Minibinder variants against a DUF3806 domain-containing protein

The target was a DUF3806 domain-containing protein from Bacillaceae.

Target sequence: MQENWVVYQDDLKVRELKRDEMDEIKQLSELCKGKLNLTDSDDDLKSLDTIKLALGNYRDNEIKDDEVVEIAFEIGSLYGTIIEKEYGWKWMHVEKNDNKGYCVVSEDNKFCCPVHNYIYTILTDIDKSNNVKLLFNMLEVIHKEKANGLYNFIS

Starting binder sequence: MSESEKKEVVKEIFVNFLRIIAMAKEKGFDMKEVIKLLIIMNELFWKVKDGGEITLEEIEKIDDSKMPEEIHKDLKEAIKKLKELL

The structures and binding effects described here all came from computational prediction, not from measurement.

Design 1 carried K49→Y in helix 2 of the binder, where the lysine had hydrogen-bonded to target N137 and formed a salt bridge with target E140. Following this substitution, predicted binding was greatly reduced. The variant could not be placed on the target reliably, so its contacts were unknown. A bulky, rigid ring may have fitted poorly where a flexible chain had lain. The starting binder remained the parent, meaning the best design so far and the basis for the next.

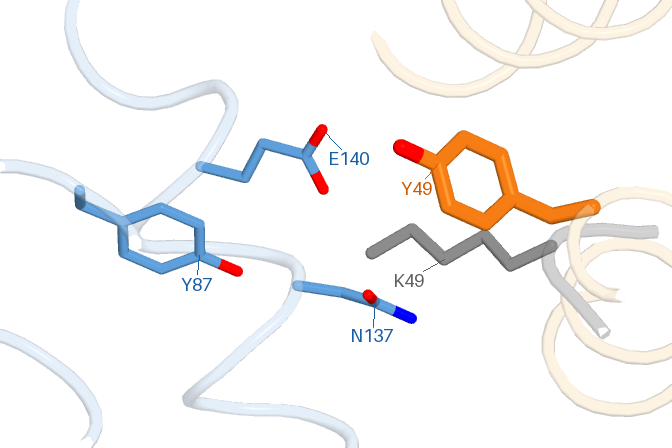
K49→Y laid onto the parent's pose, with the old side chain in gray, the new one in orange and target Y87, N137 and E140 in blue. Throughout, dashed lines are the polar contacts of just the one model drawn; the description keeps to bonds found in a majority of the models.

Design 2 made K11→M in helix 1, replacing a lysine that paired with target E140 and rested against target V141. This binder was predicted to stick to the target less well than the parent, and its binding geometry was uncertain. Methionine has a similar length but no charge, so losing the salt bridge was a plausible cause. K11 was kept.

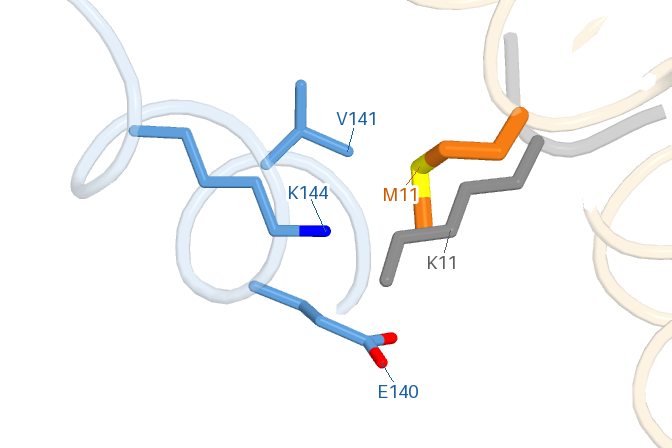
K11→M with target E140, V141 and K144.

Design 3 combined L18→V/M23→E/I39→E. In helix 1, L18 had packed against target M138 and M23 had made no consistent contact, while I39 in helix 2 had grazed target N131. Bearing these substitutions, the binder was predicted to bind more strongly, and it became the parent. V18 only just reached target M138, E23 stayed out of the interface, and E39 lay against target L134. Elsewhere, binder E43 gained a salt bridge to target K133, binder N42 packed against target N137, and binder W46 reached target D44. Helix 2 may have seated more closely, but no single substitution could be credited.

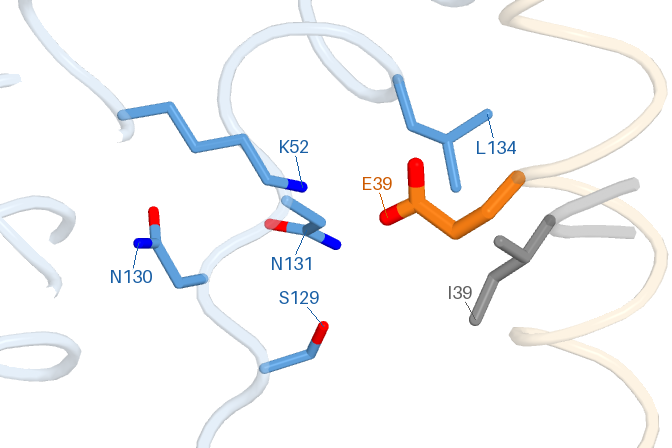
I39→E with target K52, S129, N130, N131 and L134.

Design 4 made N42→Y/D50→W in helix 2. N42 had hydrogen-bonded to the target's K133 backbone and to N137, and packed against L134 and N137. D50 had touched target L45 and sat near the like charge of target D43. Under this pair, computed affinity fell sharply, and the parent was retained. No dependable structure of the complex emerged. A tyrosine probably could not fit the snug polar site of the asparagine, although the large tryptophan could also have been responsible.

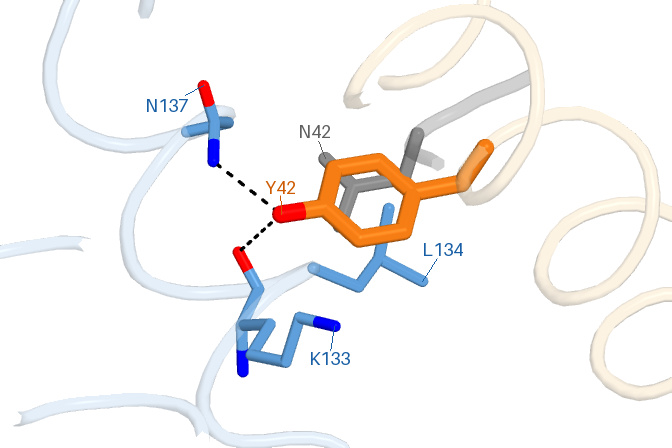
N42→Y with target K133, L134 and N137.

Design 5 was L38→Y, at a helix 2 leucine that lay against target L134. Relative to the parent, predicted affinity was much lower, and the substitution was dropped. The modelling did not settle on a bound arrangement. A close contact between leucines likely left too little room for a longer aromatic side chain with a polar tip.

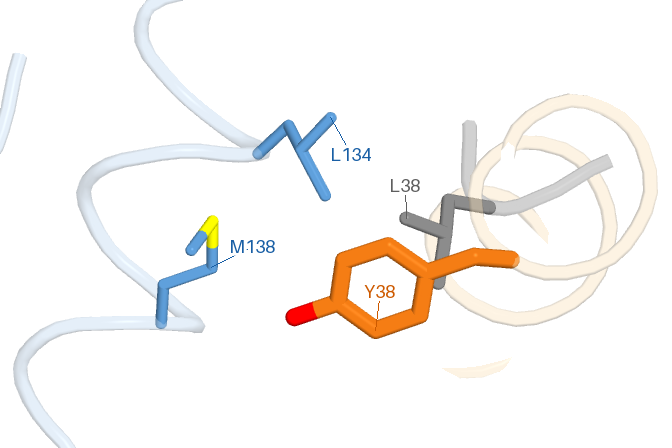
L38→Y with target L134 and M138.

Design 6 carried K32→R, at a helix 2 lysine with no persistent target contact in the parent. Following the substitution, modelled binding was reduced, so K32 stayed. The arginine found no lasting partner either, and the only new contact was between binder V18 and target I142. The contacts did not explain the loss.

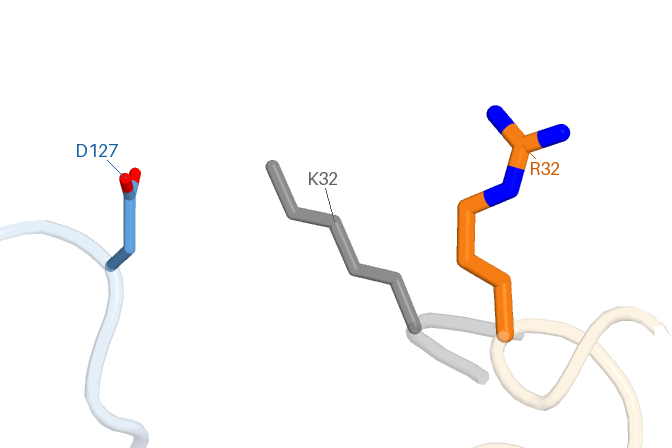
K32→R with target D127.

Design 7 made F14→L in helix 1, where the phenylalanine had lain across target L134, N137, M138 and V141. The binder bearing it was predicted to stick far better than the parent, and took its place. The leucine touched only target N137 and V141. However, binder F17 and I35 now packed against target L134 and binder V18 against target E145, while binder F45 drew back from target N137. In this parent, a smaller side chain may have let the neighbouring residues settle onto the target, which would outweigh the contacts given up at position 14 itself.

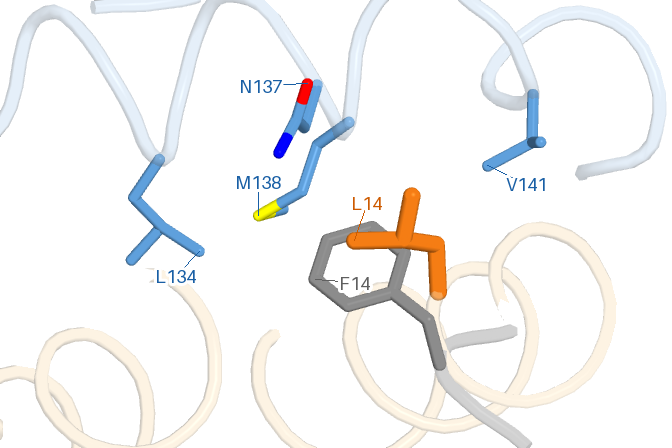
F14→L with target L134, N137, M138 and V141.

Design 8 combined V15→L/F45→V. V15 in helix 1 had packed against target V141, and F45 in helix 2 had only brushed target N137. With these substitutions, the binder was expected to bind more strongly, and both were carried forward. L15 lay against target K144, and V45 remained marginal to target N137. Binder W46 gained contact with target D49. Binder K11 lost its salt bridge to target E140, and binder I35 and N42 lost their packing against target L134 and N137, respectively. The longer reach of leucine or the removal of a little-used ring may have helped, but neither was tested alone.

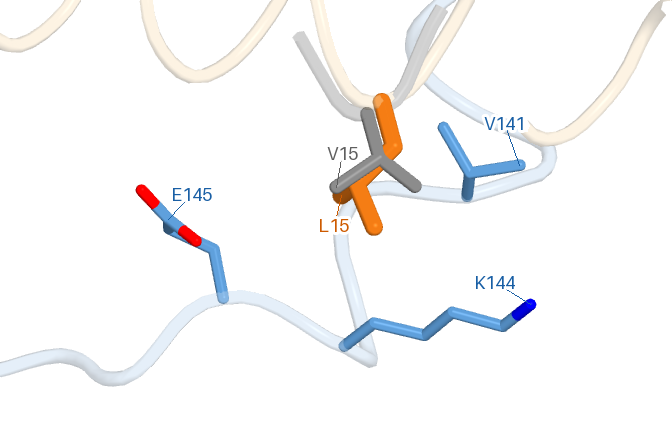
V15→L with target V141, K144 and E145.

Design 9 applied K11→M to the new parent, in which the lysine packed against target V141. Under this substitution, predicted affinity hardly moved, and the parent was kept. The methionine lay against target E140 and V141. The contrast with design 2 suggested that the charge at position 11 mattered while it formed a salt bridge, and that a neutral chain could serve once packing was its only role.

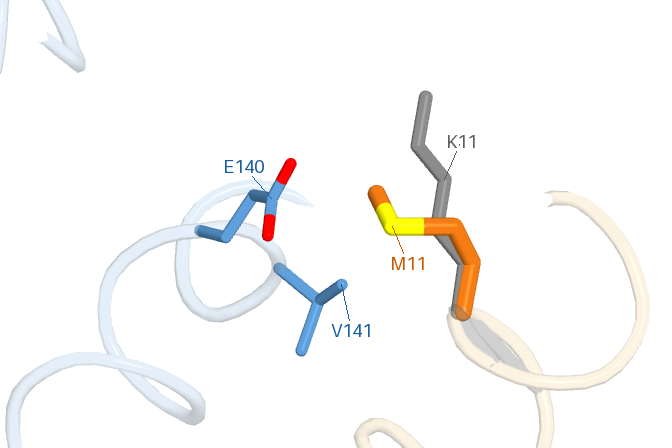
K11→M with target E140 and V141.

Design 10 was V18→M/N42→M/W46→L. V18 had touched target M138, I142 and E145. N42 had packed against target L134 and hydrogen-bonded to the target's K133 backbone and N137. W46 had nestled among target L45, L48, D49, K133, F136 and N137, with a hydrogen bond to D49. Compared with the parent, computed affinity was greatly lowered, and none of the substitutions was kept. M18 added contact with target V141, but M42 packed without hydrogen bonds and L46 reached only target N137. Binder L14, F17 and E39 also lost contacts. Losing the broad indole surface and the asparagine's hydrogen bonds was the likeliest cause, though the individual effects could not be separated.

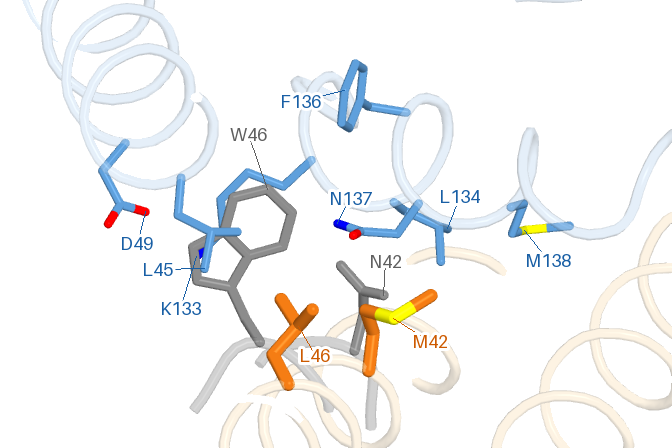
N42→M/W46→L with target L45, D49, K133, L134, F136, N137 and M138.

Design 11 carried L14→F/R19→K in helix 1. L14 had packed against target N137 and V141, and R19 had made only glancing contact with target E145. Following these substitutions, predicted binding was essentially unaltered, and the parent stood. F14 kept the leucine's partners, and K19 stayed at the fringe of target E145. Binder K49 exchanged its salt bridge to target E140 for contact with target L45. Restoring phenylalanine did not undo the gain of design 7, so the effect of size here probably depended on the surrounding sequence, which now differed at positions 15, 19 and 45.

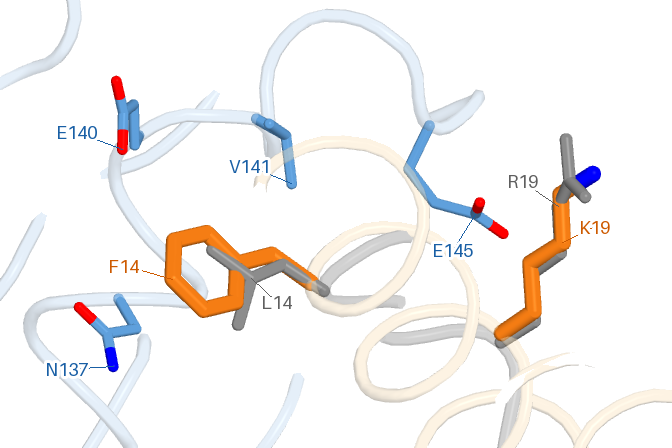
L14→F/R19→K with target N137, E140, V141 and E145.

Design 12 made R19→H alone, at the same arginine that skimmed target E145. The resulting binder was predicted to stick about as well as the parent and did not replace it. The histidine formed a hydrogen bond to target E145. A polar contact at the edge of an interface competes with water, which may be why it added so little.

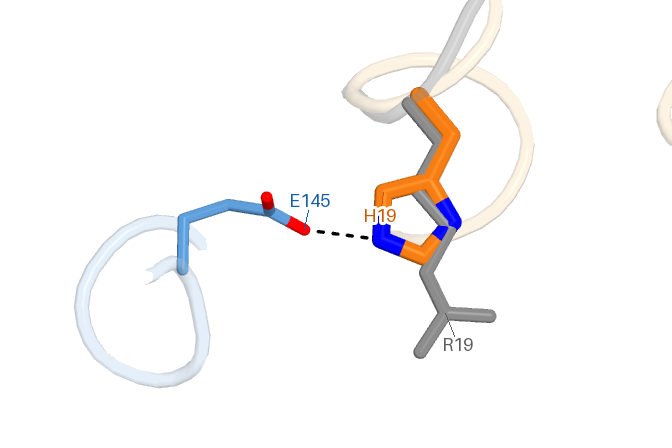
R19→H with target E145.

Design 13 combined N42→G/W46→E. N42 had supplied hydrogen bonds to the target's K133 backbone and N137, and W46 had spanned from target L45, L48 and D49 to target K133, F136 and N137. Bearing this pair, the binder was modelled as binding far less strongly and was set aside. G42 scarcely reached target L134, and E46 engaged only target K133, through packing and a salt bridge. Binder L14 and L38 lost contact with target V141 and L134, respectively, and binder E39 lost a salt bridge to target K52. A new ion pair apparently could not replace the lost packing and hydrogen bonds, and glycine may also have loosened the helix.

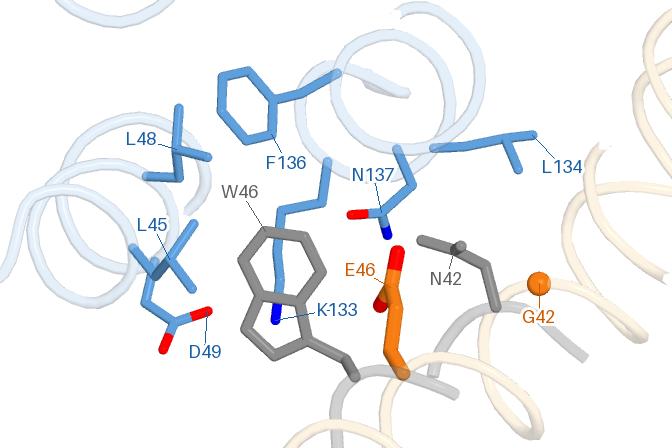
N42→G/W46→E with target L45, L48, D49, K133, L134, F136 and N137.

Design 14 was L14→K, at the leucine lying against target N137 and V141. Under this substitution, computed affinity stayed about level, and L14 was retained. The lysine preserved that packing, presumably through its hydrocarbon stem, and formed a salt bridge with target E140. Binder K49 lost its own bridge to E140 and touched target L45 instead, so the ion pair seemed to have changed hands with no net gain.

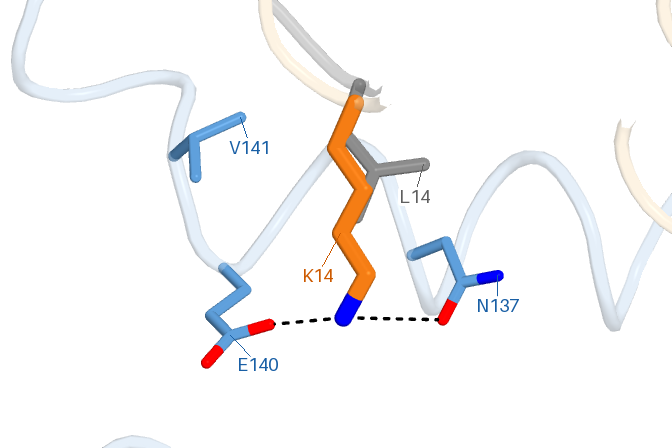
L14→K with target N137, E140 and V141.

Design 15 made K49→S, replacing the lysine that hydrogen-bonded to target N137 and paired with target E140. Relative to the parent, predicted affinity was neither clearly raised nor lowered, and the substitution was not adopted. The serine gave up those interactions and only grazed target L45. They therefore appeared dispensable in this parent, which pointed to bulk as the problem with tyrosine in design 1, although the backgrounds differed.

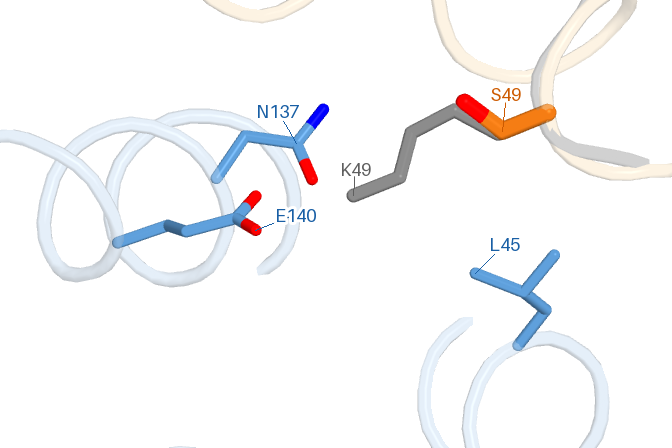
K49→S with target L45, N137 and E140.

Design 16 carried L15→Y/I35→H/D50→A. L15 had packed against target K144. In helix 2, I35 had lightly touched target S129, N131 and L134, and D50 had rested on target L45 near the negative charge of target D43. Following these substitutions, modelled binding was much the same, and the parent was kept. Y15 packed against target K144 and E145 and hydrogen-bonded to the latter, H35 lay against target S129, and A50 only brushed target L45. The added hydrogen bond and the removal of a like-charge pairing may each have mattered little, or gains and losses may have cancelled.

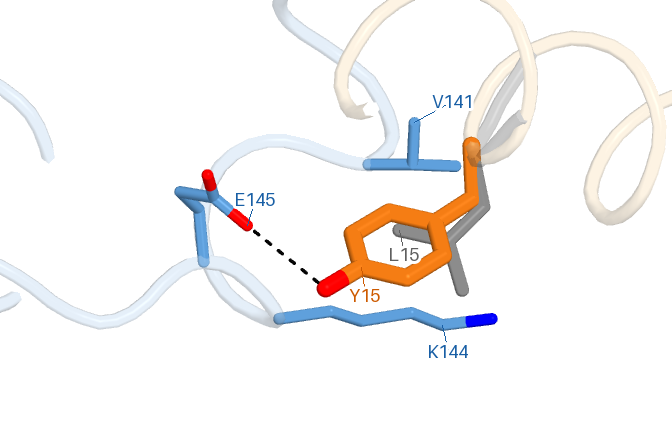
L15→Y with target V141, K144 and E145.

The best binder overall was design 8, which differed from the start by F14→L/V15→L/L18→V/M23→E/I39→E/F45→V. It was predicted to bind far better than the starting binder, and its interface was modelled with confidence.

Final binder sequence: MSESEKKEVVKEILLNFVRIIAEAKEKGFDMKEVIKLLEIMNELVWKVKDGGEITLEEIEKIDDSKMPEEIHKDLKEAIKKLKELL

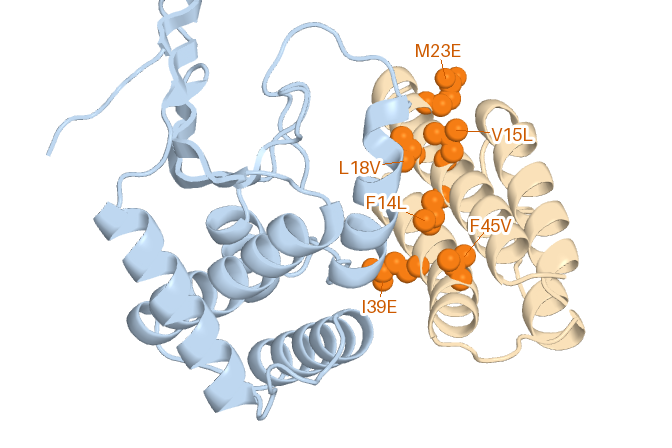
The whole final complex, with the target in pale blue, the binder in pale orange and the side chains that differ from the start as orange spheres.

Taken together, the predictions favoured a binder anchored by helix 2. They favoured a large aromatic at position 46, where tryptophan bridged the target helices bearing L45 and F136, a compact hydrogen-bonding asparagine at 42 facing target K133 and N137, and an aliphatic leucine at 38 against target L134. Positions 42 and 46 were only changed in combinations, so their separate importance was inferred from their contacts. Around this core, binder E39, E43 and K32 met opposite charges on target K52, K133 and D127, respectively. On helix 1, the predictions favoured the moderate-sized hydrophobic set of L14, L15 and V18, which with F17 and I21 covered the target surface from L134 to E145.

In the best design, position 14 also accepted lysine, or phenylalanine alongside R19→K. Methionine at 11, histidine at 19 and serine at 49 were tolerated as well, and extra hydrogen bonds to target E145 brought no evident predicted benefit. The predictions argued against tyrosine at 38 or 49, arginine at 32, removing the charge at 11 while it paired with target E140, and every combination tried that replaced N42 or W46.